The target is a leucine-rich repeat protein from Flavobacterium psychrophilum: MTSIGFSAFKSCTSLTSVTIPNSVTAIGEFAFGECTNLNLVNCYITTPLIIDGSVFLDVRISKARLNVPVGAEIAYEAARVWNRFKTISGSLLSNHSITL

The starting binder is a nanobody (VHH): EVQLVESGGGLVQPGGSLRLSCAASGVTSGINAMGWFRQAPGKGREFVATHLIFGGRGRTNYADSVKGRFTISRDNAGNSVYLQMNSLRAEDTAVYYCLFVEYGGPYATNFNSYWGQGTQVTVSS

Folding the sequences together gives this model.
């Protein structure tokens, strides 16, 4: 998956968590709009994507947790929209590291 | 080449304490973060704690299962990180691996990560 389209998961009220893989390069407007029960986002993207405020429209992200790759916290805390999450934790392993 | 050496593991009774150490050598670029993951037999590698190093704030993160019992800290003068483990439980039994995450610069899209050899922690009556 290389993009999450416009309104792709809009109004998915049964969605409590989402995982955004490191292959995603774009997230469309309203992609998670009205996901009113979403409280956990695991984002494997090392550098925060620039996203529109509508991506999490009517999601209570100020009460939600954002997990990001180890070491990415400062970038996400500075990134608009992403910085509205209640917590931002560097707890994920980025598997596109080149250690081989 | 970055190399990580863990120490401080051992056998301890429930309720006991251990202190793990991880020393990094061969560091030629900056350190973004260091931390600890663990792996119990037959299970996947599990996040325990991380300490952000680049950026000057000393931020720490903990898995919910260890909050209040484990404390990650670092050596201000060196490339070492420590994990103080208190109130140990049988479910803390695992091989504990040190993680080093390299600082890749302001435009990095990836962080190189390196692992130590692991140190065994066994909590048993």

The site on the target combines a helical stretch (Ala72 to Ala75, and Glu77), strand residues Arg65, Ser89 and Gly90, and loop residues Thr46, Thr47, Val70, Gly71, Ser91 and Leu93. The nanobody meets it with both CDR loops and framework. Numbering runs sequentially along each chain and follows no antibody scheme.

All structures and outcomes here are computed predictions, untested by experiment. Each variant is made from the incumbent, the best design so far, and compared with it.

Q: In the binder's CDR3, Val101 rests against the target's Val70 and Asn110 grazes its Thr46. How does V101Y+N110Y compare with the incumbent?

A: It is predicted to underperform. The binder cannot be placed reliably on the target. Two large rings may crowd the interface, though neither change can be blamed alone.

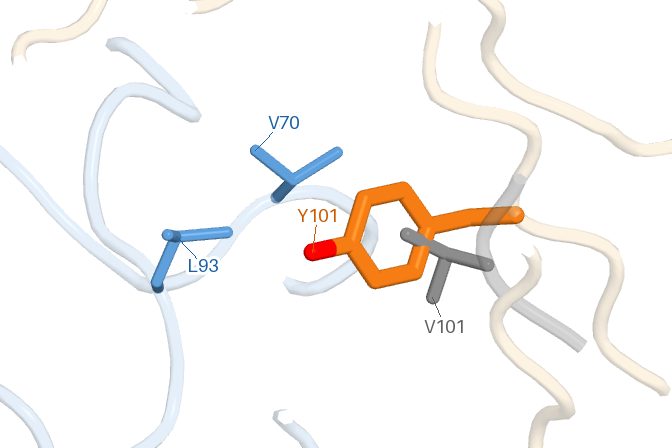
V101Y beside the target's Val70 and Leu93, with the old side chain gray, the new one orange and target residues blue. In every panel, a dashed line is a polar contact in that particular model; a bond that most other predictions lack is treated as absent in the text.

Q: Asn112, in CDR3, has no lasting contact with the target. How does N112F alter the interaction?

A: The predicted interaction is diminished, and the binding position becomes uncertain. The contacts do not explain this; the small polar asparagine may help shape the loop.

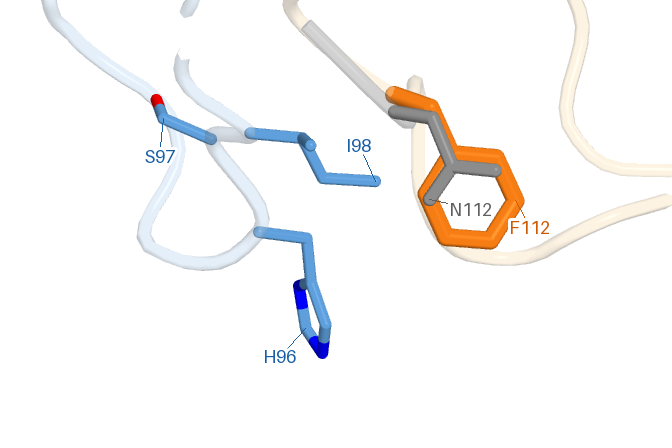
N112F with the target's His96, Ser97 and Ile98.

Q: CDR3's Thr109 brushes the target's Thr46 and Thr47, while Asn112 has no regular partner. Is T109L+N112E a stronger binder or a weaker one?

A: A weaker one, by prediction, with no dependable placement. Asn112 may matter to the loop, but the loss could equally come from putting leucine near two polar threonines.

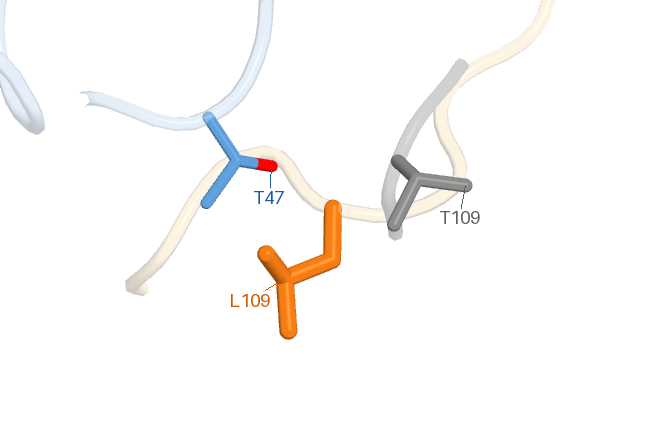
T109L near the target's Thr47.

Q: Glu102, in CDR3, makes no sustained contact with the target. Is binding gained or reduced with E102Q?

A: Neither; predicted binding is about unchanged, and the incumbent stays. Gln102 also stays clear of the target, so the charge here seems dispensable. Elsewhere, the binder's Tyr103 gains the target's Ile74, while its Asn32 loses Gly71 and its Ala108 loses a backbone hydrogen bond to Thr47.

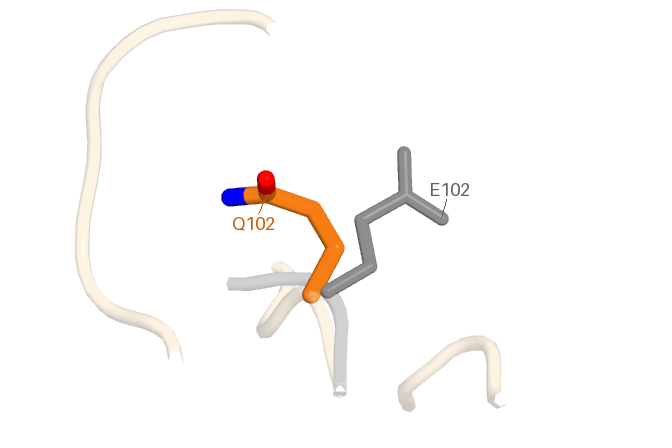
E102Q, with the old binder laid onto the new pose and no target residue near enough to draw.

Q: In CDR3, Leu99 lies against the target's Val70, and Ser113 has no consistent contact. How does L99E+S113D measure up?

A: It probably underperforms the incumbent. No clear binding arrangement emerges. A carboxylate against a valine would be costly to bury, although Asp113 may share the blame.

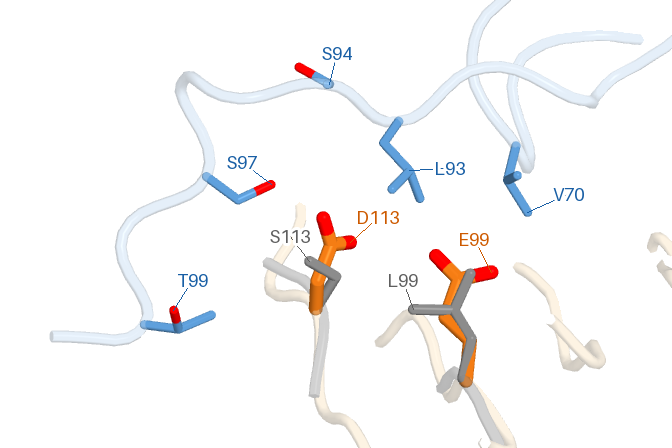
L99E+S113D laid onto the earlier design's pose, with the target's Val70, Leu93, Ser94, Ser97 and Thr99.

Q: CDR2's Thr50 touches the target's Val70 and hydrogen-bonds to its Gly90 backbone; Asn112 has no stable contact. What does T50M+N112L do to the interaction?

A: It is diminished in the prediction, which settles on no trustworthy pose. Methionine lacks threonine's hydroxyl, but replacing Asn112 has already been costly by itself, so either change could be responsible.

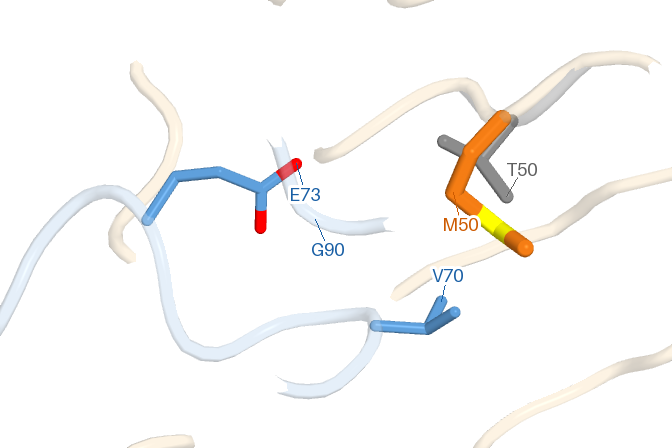
T50M laid onto the earlier design's pose, with the target's Val70, Glu73 and Gly90.

Q: Arg59, in CDR2, forms a salt bridge with the target's Glu77 and a hydrogen bond to its Ile88 backbone. Does R59M make a stronger binder or a weaker one?

A: A weaker one is predicted, and its position on the target is unclear. Methionine keeps much of the length but none of the charge, which suggests that arginine's tip is what counts.

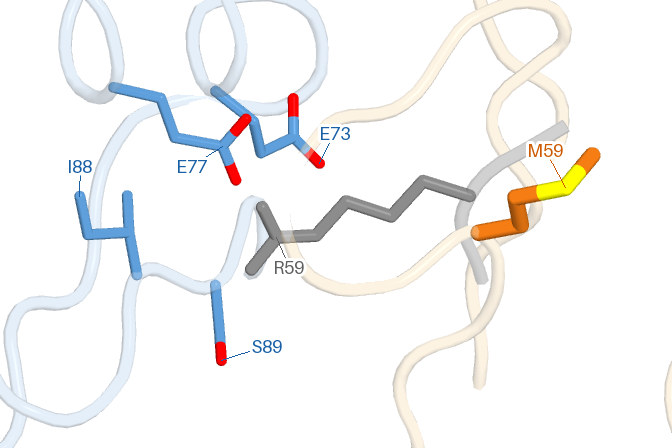
R59M with the target's Glu73, Glu77, Ile88 and Ser89.

Q: Thr109 only skims the target's Thr46 and Thr47. Is binding gained or reduced with T109V?

A: Predicted binding is reduced, with no reliable pose. Valine is nearly threonine's shape, so the lost hydroxyl is the likely cause. That would fit the leucine variant too, though the contacts reveal no partner for it.

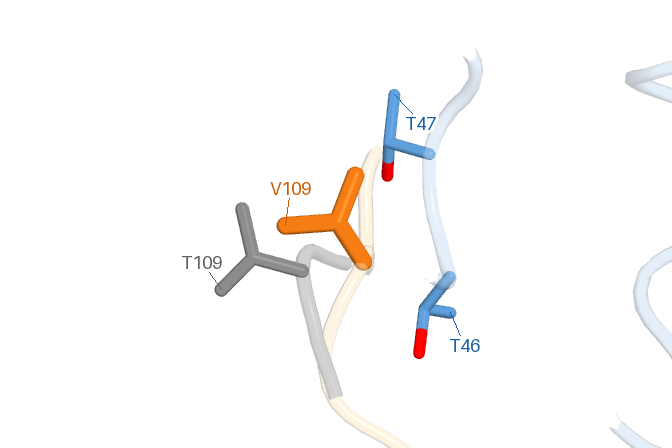
T109V laid onto the earlier design's pose, with the target's Thr46 and Thr47.

Q: Asn110 lightly touches the target's Thr46, and its CDR3 neighbor Phe111 nestles against Thr46, Gly71 and Ala72. How does N110T+F111T fare?

A: It is expected to underperform the incumbent, and its placement is unresolved. Threonine probably cannot cover the surface the ring does, but the change at 110 may also contribute.

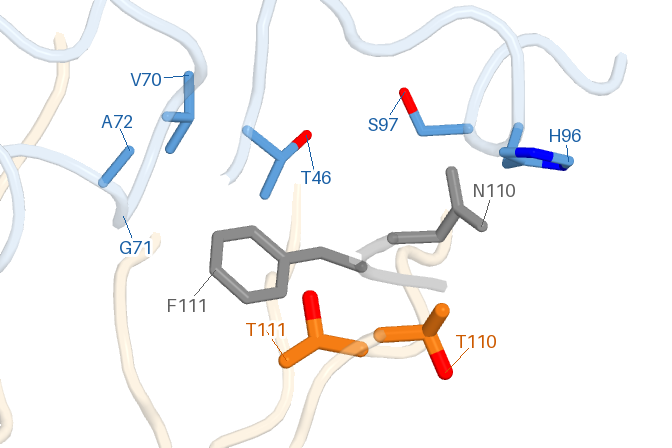
N110T+F111T with the target's Thr46, Val70, Gly71, Ala72, His96 and Ser97.

Q: Arg59 links the binder to the target's Glu77 and Ile88 backbone. How does R59N affect the interaction?

A: The modelled interaction is diminished, without a convincing pose. Asparagine can hydrogen-bond but is short and neutral. Taken with methionine, it suggests that neither polarity nor length can stand in for a long, positively charged side chain.

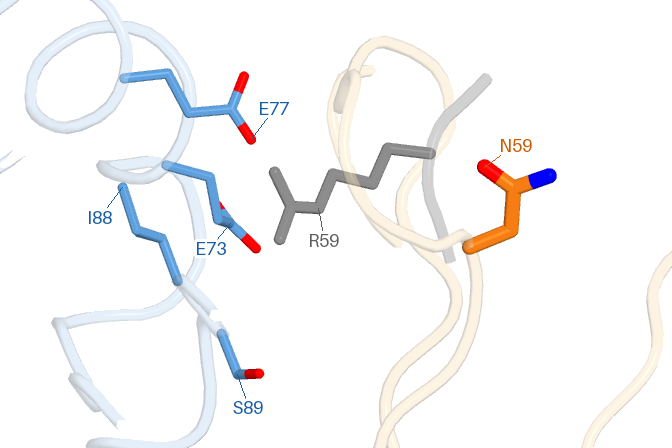
R59N with the target's Glu73, Glu77, Ile88 and Ser89.

Q: Phe111 covers the target's Thr46, Gly71 and Ala72. Which better describes F111I, stronger or weaker?

A: Weaker, as computed, and the binder finds no definite position. Hydrophobicity alone seems insufficient. A flat ring can probably lie across these small residues in a way that branched isoleucine and threonine cannot.

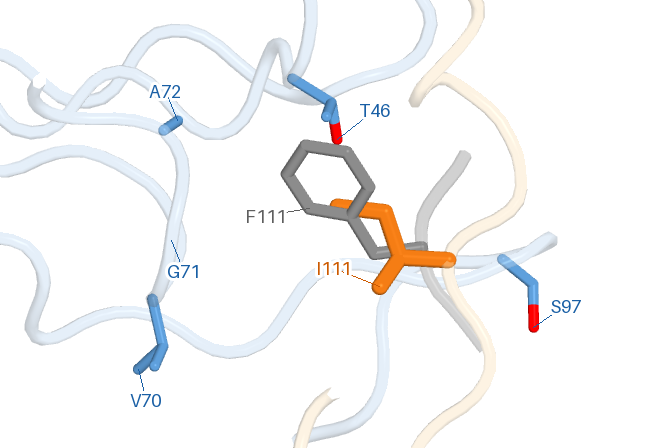
F111I with the target's Thr46, Val70, Gly71, Ala72 and Ser97.

Q: Thr50 meets the target's Val70 and bonds to its Gly90 backbone. Is binding gained or reduced with T50V?

A: Reduced, according to the prediction, which leaves the pose in doubt. Valine keeps the shape but, like methionine, has no hydroxyl, so the hydrogen bond probably matters in this design.

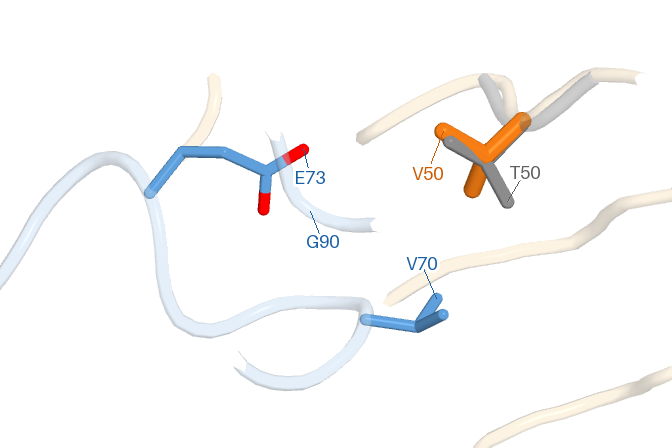
T50V laid onto the earlier design's pose, with the target's Val70, Glu73 and Gly90.

Q: Asn110 has only glancing contact with the target's Thr46. How does N110S compare with the incumbent?

A: It probably underperforms, with no secure placement. So light a contact does not explain the loss. Variants with tyrosine and threonine here also fall behind, so asparagine may support the shape of CDR3.

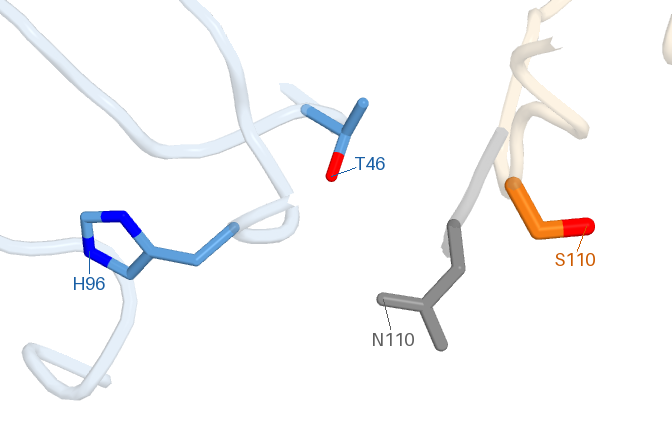
N110S with the target's Thr46 and His96.

Q: Ser113 does not consistently reach the target. How does S113Q alter the interaction?

A: It leaves the predicted interaction essentially unaltered, and the change is not kept. Gln113 grazes the target's Leu93, Ser94, Ser97 and Ile98, apparently too lightly to help.

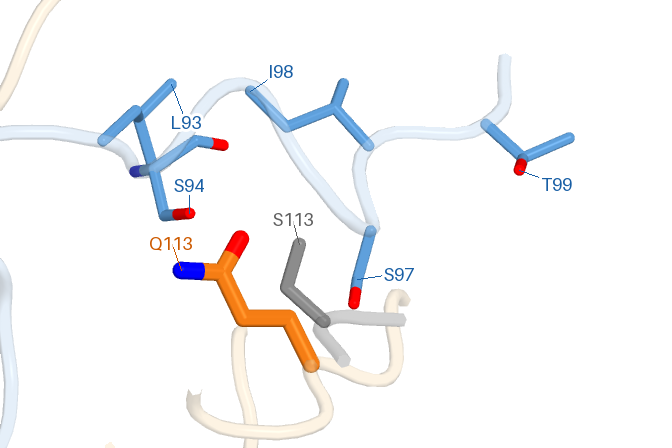
S113Q with the target's Leu93, Ser94, Ser97, Ile98 and Thr99.

Q: Ala33, in CDR1, just reaches the target's Val70 and Gly71. Is A33I a stronger binder or a weaker one?

A: A far stronger one, by prediction, and it becomes the incumbent. Ile33 sits firmly against Val70, and the pose shifts. The binder's Phe54 now meets the target's Ile74, and its Tyr103 lies on Gly71 and hydrogen-bonds to that backbone. In exchange, the binder's Asn32 lets go of Gly71 and its Thr50 leaves Val70. The larger hydrophobic side chain probably fills space that alanine leaves empty and reseats the neighboring loops.

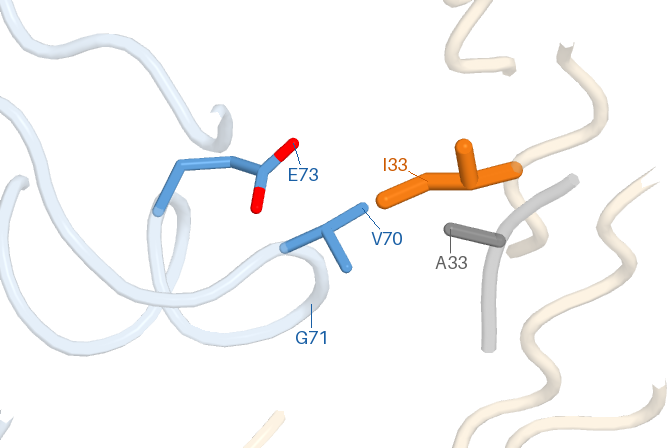
A33I with the target's Val70, Gly71 and Glu73.

Q: In the Ile33 incumbent, Ser113 still has no lasting target contact. Is binding gained or reduced with S113E?

A: Predicted binding is greatly reduced. Glu113 brushes the target's Leu93 and His96. The binder's Asn61 gains contact and a hydrogen bond with Ser89, while its Ala108 loses Ile74. These shifts hardly explain so large a drop. Negative charge may be unwelcome here, which would fit the aspartate variant and the tolerated glutamine, although both were made before A33I.

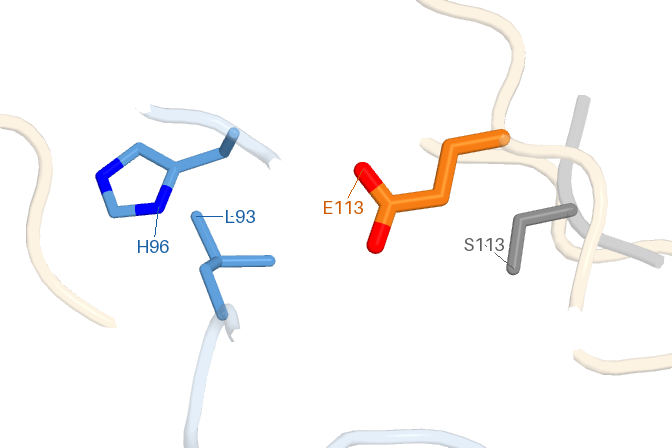
S113E with the target's Leu93 and His96.

Q: CDR1's Ile31 skims the target's Ile74, and CDR3's Ala108 now rests against it. How does I31N+A108P measure up?

A: It is predicted to outperform the incumbent, and both changes are carried forward. Pro108 contacts the target's Ile74 and Ala75, Asn31 has no regular contact, and the binder's Tyr103 loses Ile74. Proline may cover more of the helix and stiffen the loop, while asparagine may suit an exposed position. Neither is tested alone, so the credit cannot be divided.

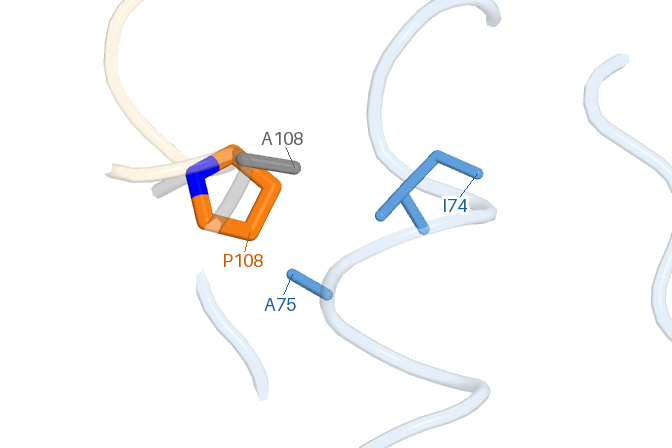
A108P with the target's Ile74 and Ala75.

Q: Ile33 presses on the target's Val70, and CDR2's Phe54 on its Ile74. What does I33A+F54Y do to the interaction?

A: The predicted interaction is diminished, and neither change is kept. Tyr54 retains Ile74, but Ala33 only grazes Val70. The binder's Thr50 and Val101 move onto Val70 and its Asn61 bonds to the Gly90 backbone, without making up the difference. Given the effect of A33I alone, losing isoleucine is the likelier cause, though tyrosine's part is unknown.

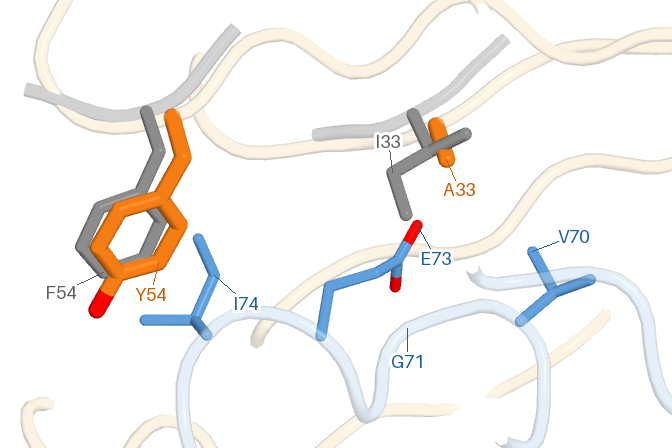
I33A+F54Y with the target's Val70, Gly71, Glu73 and Ile74.

The best design overall is I31N+A33I+A108P: EVQLVESGGGLVQPGGSLRLSCAASGVTSGNNIMGWFRQAPGKGREFVATHLIFGGRGRTNYADSVKGRFTISRDNAGNSVYLQMNSLRAEDTAVYYCLFVEYGGPYPTNFNSYWGQGTQVTVSS

It is predicted to bind far better than the starting nanobody, and its interface is modelled with confidence.

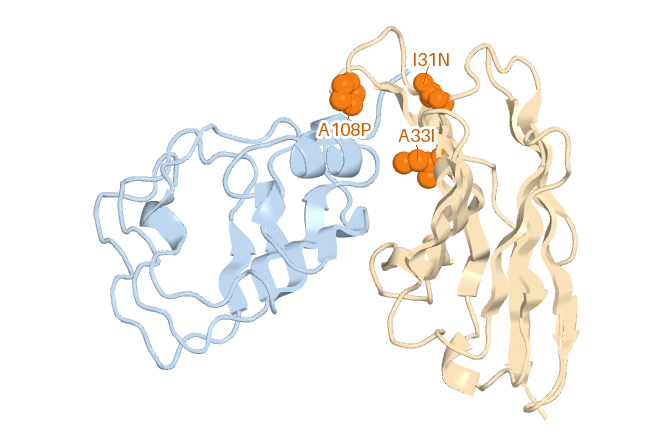
The final complex, with the target pale blue, the binder pale orange and the side chains that differ from the start as orange spheres.

Q: What does this target want from a binder?

A: The predictions favor close hydrophobic cover of the target's Val70 and Ile74. The clearest gain comes from isoleucine at binder position 33, which joins Leu99 on Val70. The binder's Leu52, Phe54 and Pro108 gather around Ile74, with proline favored in combination with Asn31. Aromatic rings suit the area around the target's Gly71: Phe111 spans it along with Thr46 and Ala72, and Tyr103 bonds to its backbone.

The predictions also favor a long, positive side chain at binder position 59, opposite the target's Glu77. The framework supplies further contacts that no variant tests: Asp64 pairs with the target's Arg65, Phe47 meets Ser91, and Phe37, Arg45 and Trp115 surround Leu93.

They disfavor removing the charge at 59 or the ring at 111, shrinking 33, and placing an acid at 113 or possibly 99. In the starting design they also disfavor losing the hydroxyl of Thr50 or Thr109, or replacing Asn110 or Asn112. The last three hardly touch the target, so a residue with little contact is not necessarily free to change.